Recognition of a bacterial GST N-terminal domain by an antibody Fv

The site on this bacterial GST N-terminal domain-containing protein posed a problem of mixed chemistry. A helix ran into a glycine-containing turn beside several strands, placing aliphatic side chains and exposed backbone among serines and charged groups. A binder had to cover the nonpolar parts without paying too much to strip water from their polar neighbours.

Target sequence: MSMLTLYVKTGCPYCAKVLAAVEELGLTIEEKNIADDAVAEELISLGGKRQVPYLVDSERSVAMYESDDIVDYLREHYGTNPMETEGETKPAHNGEEL

Starting antibody: VH: QVQLQESGPGLVKPSETLSLTCTVSGFSSSFFVLHWVRQAPGKGLEWLGVIILGIMTTYNTPFTSRLTISVDTSKNQFSLKLSSVTAADTAVYYCARRDGAFVDHWGQGTLVTVSS VL: EIVLTQSPDFQSVTPKEKVTITCRASQSVRSYLHWYQQKPDQSPKLLIKHASELLSGIPSRFSGSGSGTDFTLTINSLEAEDAATYYCQQELNFRWTFGQGTKLEIK

Structure prediction before any mutation:
């Protein structure tokens, strides 16, 4: 059973960035798509904003927005290799607000 | 629609366990977010923790060794237990949730006094 | 751990004057900062979400601004019913932190 949940929207490039990192790390993640209104309501109740991607790590009691922050988090806590240097400065916002 | 009501004893002796219940009406989902917050007399609001049904429960750091938040889904009741209480735990205790329309729902609060 | 520090702790105010309350976060909370009003013997009431979005039913004399670490609640023309304690609150990572509160009284 996955202890990681990612709130996403179909076609979201920031969500795709996170999902690529999940696959690279060999992680299991539950995807919840906000096309379902009930899922969008969950997202707002948890994070306070209708914005994807949003990660919940129930094992470590952590949640966060922003795809670059999520990727950095996953690599730091679930990676077996040194973090790569591709974490250069990004736009101030790297999620899709809806 | 969703209504929250705190209940429990008004008086608890030092060193014992404070136990409170928040009864929730008007919800029918397996997902529910409920926060506990307290306010000592004349003091500010202090977040205690949150239970998120189907996901996790977590606590404010100072309370991790003493606080348990749980649920009885058959009764739609959320519980708070705070062990080893002292006079510093005297407060009005609230349960609260933010719904998916970003509207906060707060119970009326219940005063718990810790006294010999 | 995110700490919210409000200023001032207390203010006695003449009706119709403009009131400004500040909230400083120890680290960025982006726009996930909210403002509450609490009157004696009542539960807190949410006024403003996401730094600047006024909740339905809240008088337009209330406004909020800021992002990151510095936030402001403004009451443009104070009314007697606004005598209350005001709290800022952040909710990053589904955790809540409250500022210490600002008490407003009417002169």
């Amino acid at each position: 059973m996955s202890m990681l949940t990612l709130y996403v929207k179909t076609g979201c490039p920031y969500c795709a960035k996170v999902l690529a990192a999940v696959e690279e790390l060999g992680l299991t993640i539950e995807e919840k798509n906000i096309a379902d209104d009930a899922v969008a309501e969950e997202l707002i109740s948890l994070g306070g904003k209708r914005q994807v991607p949003y990660l919940v790590d129930s094992e470590r009691s952590v949640a966060m927005y922003e795809s670059d922050d999520i990727v950095d988090y996953l690599r730091e806590h679930y990676g077996t290799n040194p973090m790569e240097t591709e974490g250069e400065t990004k736009p101030a916002h790297n999620g899709e607000e809806l | 629609q969703v209504q929250l009501q705190e209940s429990g004893p008004g008086l608890v002796k030092p060193s014992e366990t404070l136990s409170l219940t928040c009864t929730v009406s008007g919800f029918s989902s397996s997902f529910f977010v409920l926060h506990w917050v307290r306010q000592a007399p004349g003091k500010g609001l202090e977040w205690l923790g949150v239970i998120i049904l189907g996901i996790m429960t977590t606590y404010n750091t100072p309370f991790t060794s003493r606080l348990t938040i749980s649920v009885d889904t058959s009764k739609n009741q959320f519980s708070l237990k705070l062990s080893s209480v002292t006079a510093a735990d005297t407060a009005v205790y609230y349960c609260a949730r933010r719904d998916g329309a970003f509207v906060d729902h707060w119970g009326q609060g219940t005063l718990v006094t810790v006294s010999s | 751990e995110i700490v919210l520090t409000q200023s001032p702790d207390f203010q006695s105010v003449t009706p119709k004057e403009k009131v400004t309350i500040t909230c400083r976060a120890s680290q960025s909370v982006r726009s996930y900062l909210h403002w509450y009003q609490q009157k004696p013997d009542q539960s807190p009431k949410l006024l403003i979400k996401h730094a600047s979005e006024l909740l339905s039913g809240i008088p337009s004399r209330f406004s909020g601004s800021g992002s990151g670490t510095d936030f402001t609640l403004t009451i443009n023309s104070l009314e007697a019913e606004d005598a209350a304690t005001y709290y800022c609150q952040q909710e990053l990572n589904f955790r809540w932190t409250f500022g210490q509160g600002t008490k407003l009284e009417i002169k």

All structures and changes in binding described here were predicted by computation rather than observed. Antibody residues are marked HC (heavy chain) or LC (light chain), and unmarked residues belong to the target. Numbering is sequential along each chain and follows no antibody convention.

The first trial, HC Phe31Tyr, added a hydroxyl to a CDR-H1 ring that lay against Glu42, Ser45 and Leu46 of the target helix. The variant was predicted to behave as a compromised binder, and the starting design remained the parent sequence. The tyrosine could not be placed reliably, so a penalty for burying its hydroxyl was only a possible explanation.

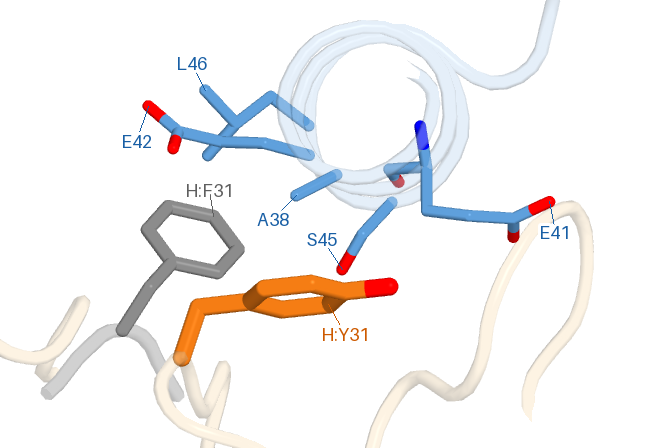
HC Phe31Tyr, with the old side chain in gray, the new one in orange, and target Ala38, Glu41, Glu42, Ser45 and Leu46 in blue. Here and below, any dashes link polar atoms that lie close in one sampled model; the description keeps to bonds found in a majority of the models.

The second trial evaluated HC Thr58Tyr in CDR-H2, where the threonine grazed Ser61. This variant was expected to bind more weakly than the parent sequence and was set aside. Its binding geometry was uncertain, though the ring may have been too bulky for the position.

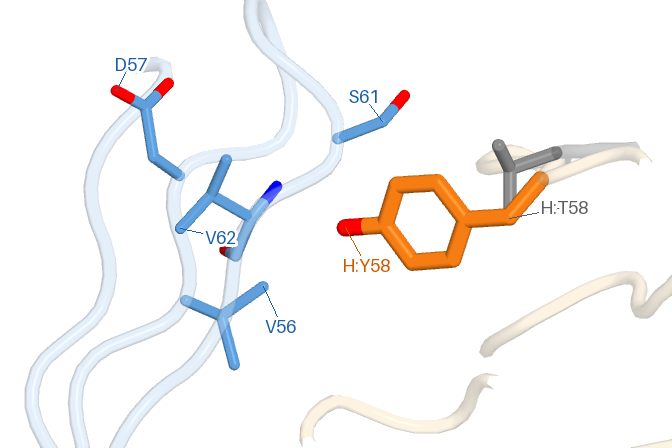
HC Thr58Tyr, laid onto the parent's pose, with target Val56, Asp57, Ser61 and Val62.

HC Arg98Thr shortened a CDR-H3 side chain that just reached Ser45. Relative to the parent sequence, the mutation made the antibody a poorer predicted binder. No dependable model of the complex emerged, but the arginine seemed to matter more than its marginal contact implied.

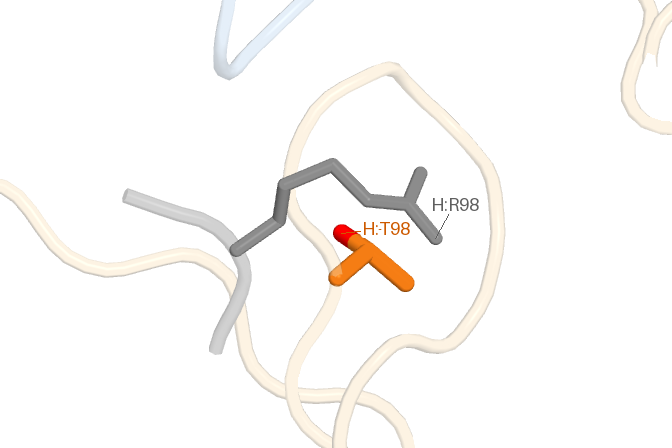
HC Arg98Thr, with no target residue near enough to be drawn.

HC Arg98Ser exchanged the same arginine, at the edge of Ser45, for a still smaller residue. The variant behaved as a compromised binder in the calculation, again without a well-defined placement. Small hydroxyl side chains apparently could not stand in for the arginine's length or charge.

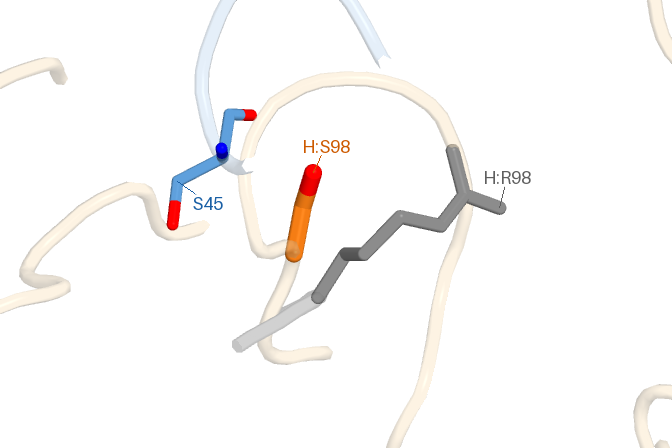
HC Arg98Ser, laid onto the parent's pose, with target Ser45.

The next trial evaluated HC Thr58Val, which put a methyl in place of the hydroxyl on the threonine bordering Ser61. This variant was predicted to bind far more strongly and became the parent sequence. The valine still only brushed Ser61. Elsewhere, hydrogen bonds from the HC Gly100 backbone to Ser45 and from LC Ser31 to Lys49 disappeared, as did the packing of LC Tyr32 on Lys49, so the contacts did not explain the gain. Unlike tyrosine, valine kept the compact, branched shape of threonine, and its nonpolar surface may have improved local packing within the antibody.

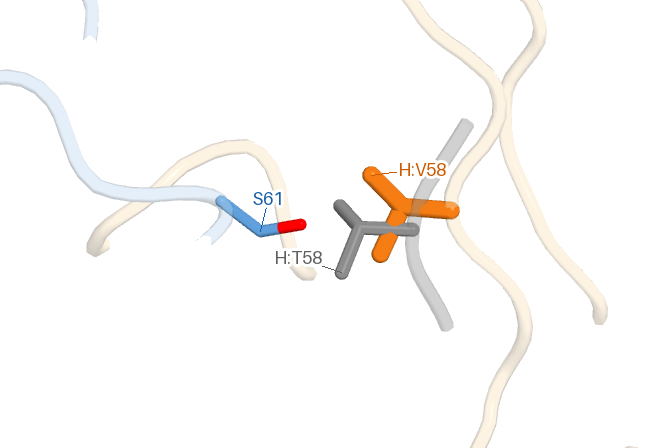
HC Thr58Val beside target Ser61.

HC Ala101Gly removed a CDR-H3 methyl group in glancing contact with Ile44. The mutation made the antibody a poorer predicted binder than the new parent sequence. The glycine held no persistent contact with the target and may also have loosened the loop.

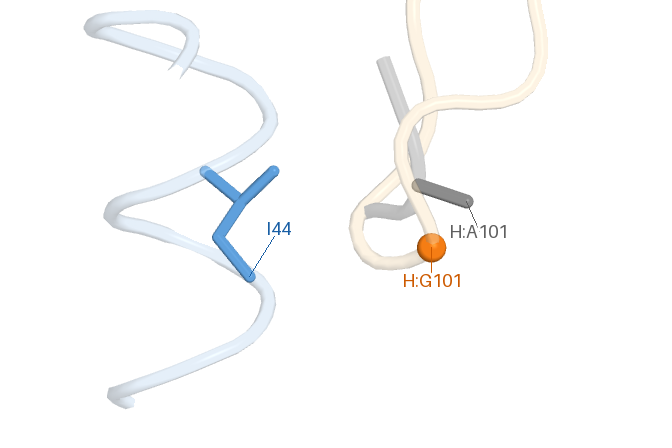
HC Ala101Gly beside target Ile44.

LC Asn93Tyr replaced a CDR-L3 residue that rested on Val62 and formed a hydrogen bond to the backbone of Ala63. The variant was modelled as a severely compromised binder, and its position on the target was unresolved. A short amide is well suited to pairing with exposed strand backbone, and the much longer phenol probably could not reproduce that geometry.

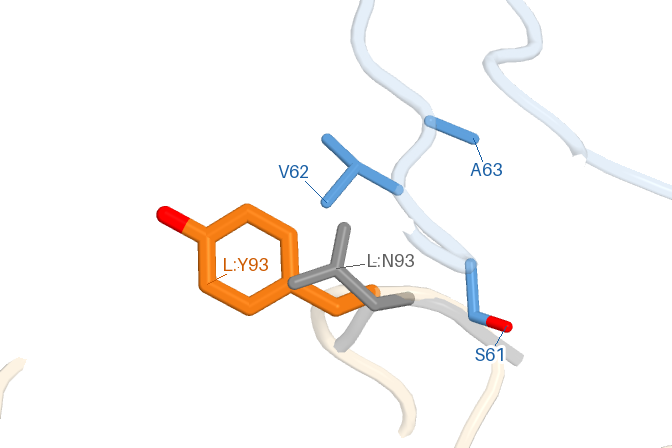
LC Asn93Tyr, laid onto the parent's pose, with target Ser61, Val62 and Ala63.

HC Arg98Pro altered the arginine that, in this parent sequence, lay against Ser45. The variant was expected to bind far more weakly, and no reliable bound arrangement was found. Like threonine and serine, proline sacrificed length and charge, and its constrained backbone may additionally have distorted the base of CDR-H3.

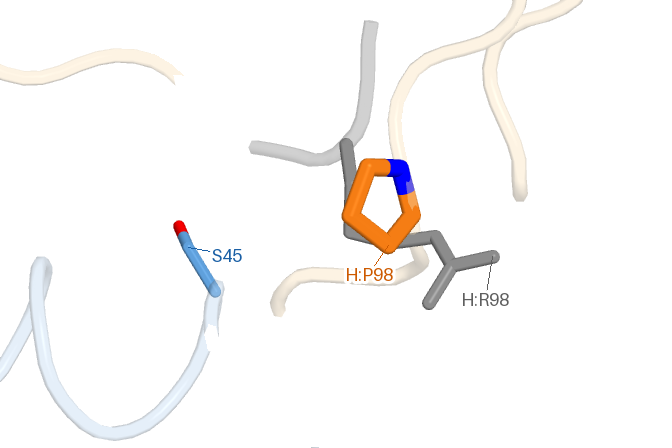
HC Arg98Pro beside target Ser45.

LC Phe94Leu reduced a CDR-L3 side chain that spanned Leu46, Val56 and Ala63, a nonpolar patch between helix and strands. Relative to the parent sequence, it gave a poorer computed binder. The leucine retained only Ala63. HC Val33 gained packing on Ser45 and Leu46, and HC Met56 on Val56, but LC His50 no longer rested on Gly48, and LC Asn93 lost both Val62 and its hydrogen bond to Ala63. The reach of the aromatic ring appeared necessary to keep the light chain seated.

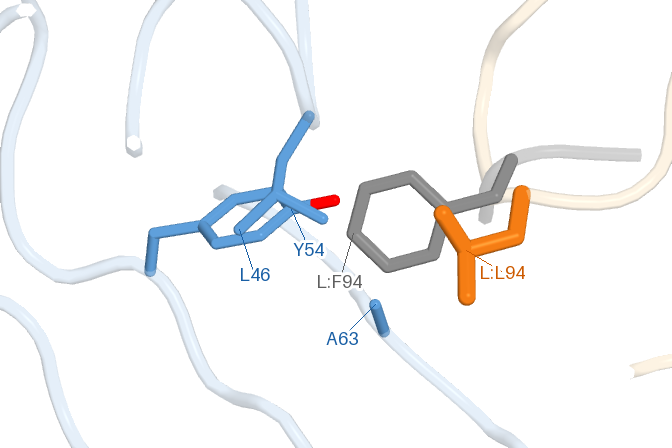
LC Phe94Leu, with the parent laid onto the new pose, beside target Leu46, Tyr54 and Ala63.

HC Phe31Leu put an aliphatic side chain in place of the ring covering Glu42 and Leu46. The variant was predicted to behave as a greatly compromised binder. The leucine made no lasting contact with the target. Together with the tyrosine result, this suggested that the helix surface preferred a broad ring without a polar tip.

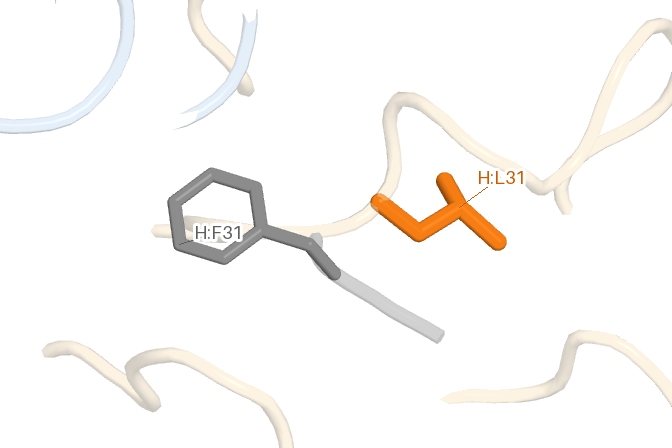
HC Phe31Leu, with the parent laid onto the new pose and no target residue near enough to be drawn.

Another trial evaluated LC Arg30Lys in CDR-L1, where the arginine formed a salt bridge with Asp69. This variant was computed to bind more strongly and was carried forward as the parent sequence. The lysine kept the positive charge but scarcely reached Asp69, leaving the gain unexplained by contacts. An exposed salt bridge often repays little of its cost in desolvation and lost mobility, which may be why this one was dispensable.

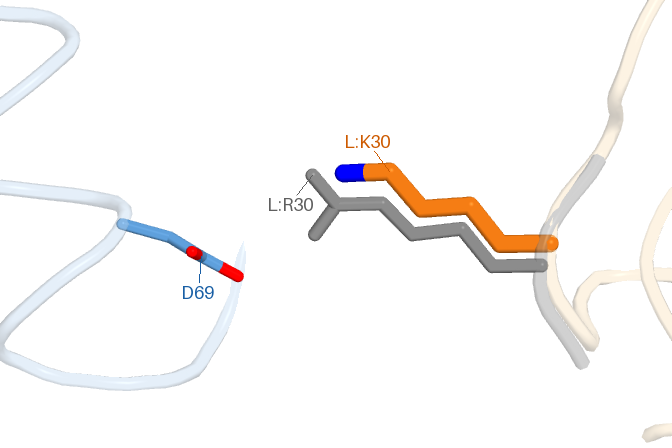
LC Arg30Lys beside target Asp69.

HC Ala101Gly was then tried in the updated parent sequence, where the alanine still skimmed Ile44. It made the antibody a far poorer predicted binder, with no trustworthy placement on the target. Losses in both backgrounds supported the inference that the methyl group helped hold CDR-H3 in shape.

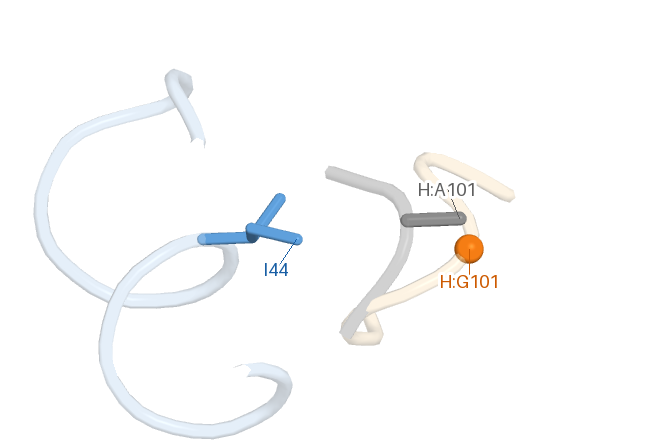
HC Ala101Gly in the updated parent sequence, beside target Ile44.

LC His50Phe changed a CDR-L2 residue that formed a hydrogen bond to the backbone of Gly47 and lay across Gly48 and Lys49. The variant behaved as an improved binder in the prediction and became the parent sequence. Only the packing on Gly48 remained. Glycine leaves its backbone open to a flat ring, and phenylalanine may have covered it at a lower desolvation cost than histidine, outweighing the lost hydrogen bond.

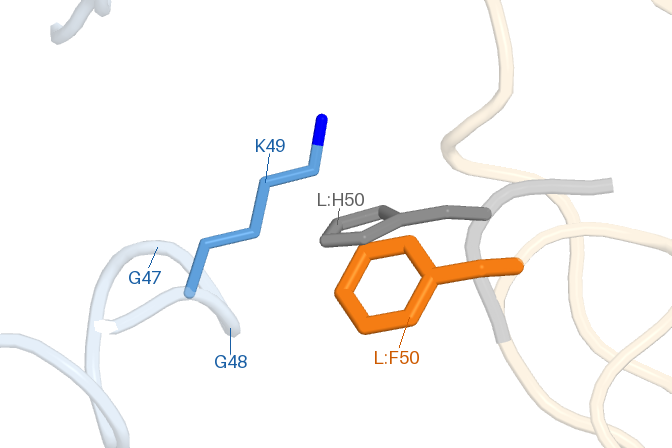
LC His50Phe with target Gly47, Gly48 and Lys49.

HC Asp99Thr removed the charge from a CDR-H3 residue in faint contact with Ser45. This variant was expected to bind far more weakly than the parent sequence. The threonine touched Ser45 just as lightly, but the interface shifted around it. HC Phe31 settled on Ser45, the HC Gly100 backbone formed a hydrogen bond to that serine, and LC Lys30 made a salt bridge with Asp69. Meanwhile, HC Phe102 lost its packing on Ile44, Ser45 and Gly47. The aspartate probably supported a loop conformation that positioned this ring, and the added contacts seemed insufficient compensation.

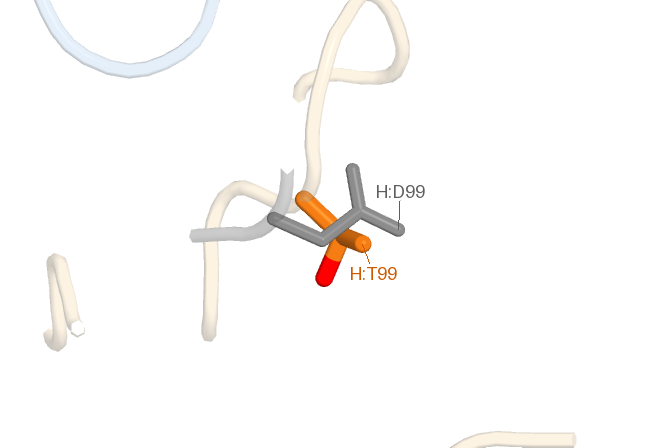
HC Asp99Thr, with no target residue near enough to be drawn.

LC Asn93Leu substituted a nonpolar side chain of similar size for the amide that engaged Val62 and the Ala63 backbone. Relative to the parent sequence, it yielded a poorer predicted binder. The leucine still lay on Val62 but could not form the hydrogen bond. As with tyrosine, loss of that pairing was the likely cost, and the smaller bulk may explain the milder penalty.

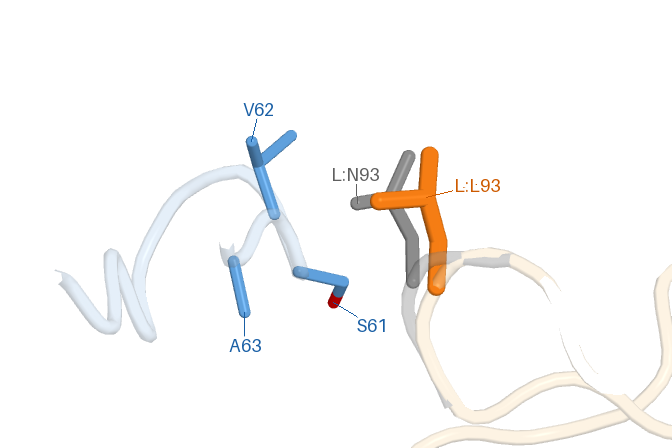
LC Asn93Leu with target Ser61, Val62 and Ala63.

The best design overall carried HC Thr58Val, LC Arg30Lys and LC His50Phe. Its interface was modelled with confidence, and it was predicted to be a far better binder than the starting antibody.

Final antibody: VH: QVQLQESGPGLVKPSETLSLTCTVSGFSSSFFVLHWVRQAPGKGLEWLGVIILGIMTVYNTPFTSRLTISVDTSKNQFSLKLSSVTAADTAVYYCARRDGAFVDHWGQGTLVTVSS VL: EIVLTQSPDFQSVTPKEKVTITCRASQSVKSYLHWYQQKPDQSPKLLIKFASELLSGIPSRFSGSGSGTDFTLTINSLEAEDAATYYCQQELNFRWTFGQGTKLEIK

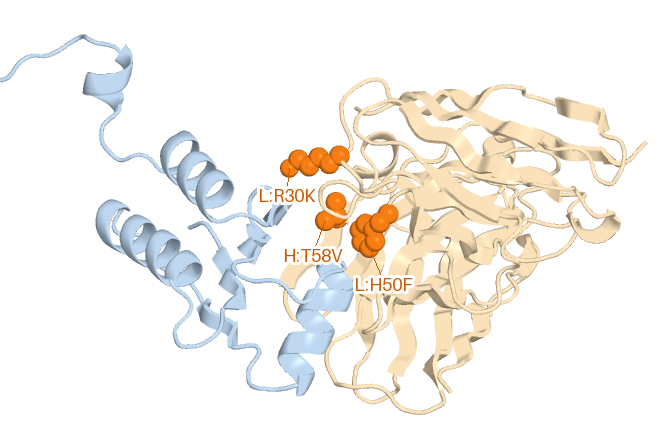
The whole final complex, with the target in pale blue, the antibody in pale orange and the side chains that differ from the start as orange spheres.

The predictions favored a binder that covered the helix and its glycine turn with aromatic rings: HC Phe31 on Glu42 and Leu46, HC Phe102 across Ile44, Ser45, Gly47 and Gly48, LC Phe50 on Gly48, and LC Phe94 bridging Leu46, Val56 and Ala63. HC Ile52 on Leu46 and HC Met56 on Ser58 and Ser61 extended this surface, although neither was varied. Among polar residues, the predictions favored the amide of LC Asn93 against the Ala63 backbone and the long side chain of HC Arg98 on Ser45. Positions with little direct contact also mattered, with preferences for compact, nonpolar HC Val58, for LC Lys30, and for HC Asp99 and HC Ala101 in CDR-H3.

The changes to avoid were leucine in place of HC Phe31 or LC Phe94, tyrosine at HC positions 31 and 58, loss of the LC Asn93 amide, and mutations likely to reshape or loosen CDR-H3. On this site, predicted binding appeared to depend more on well-seated rings and a specific hydrogen bond to the target backbone than on accumulating polar contacts.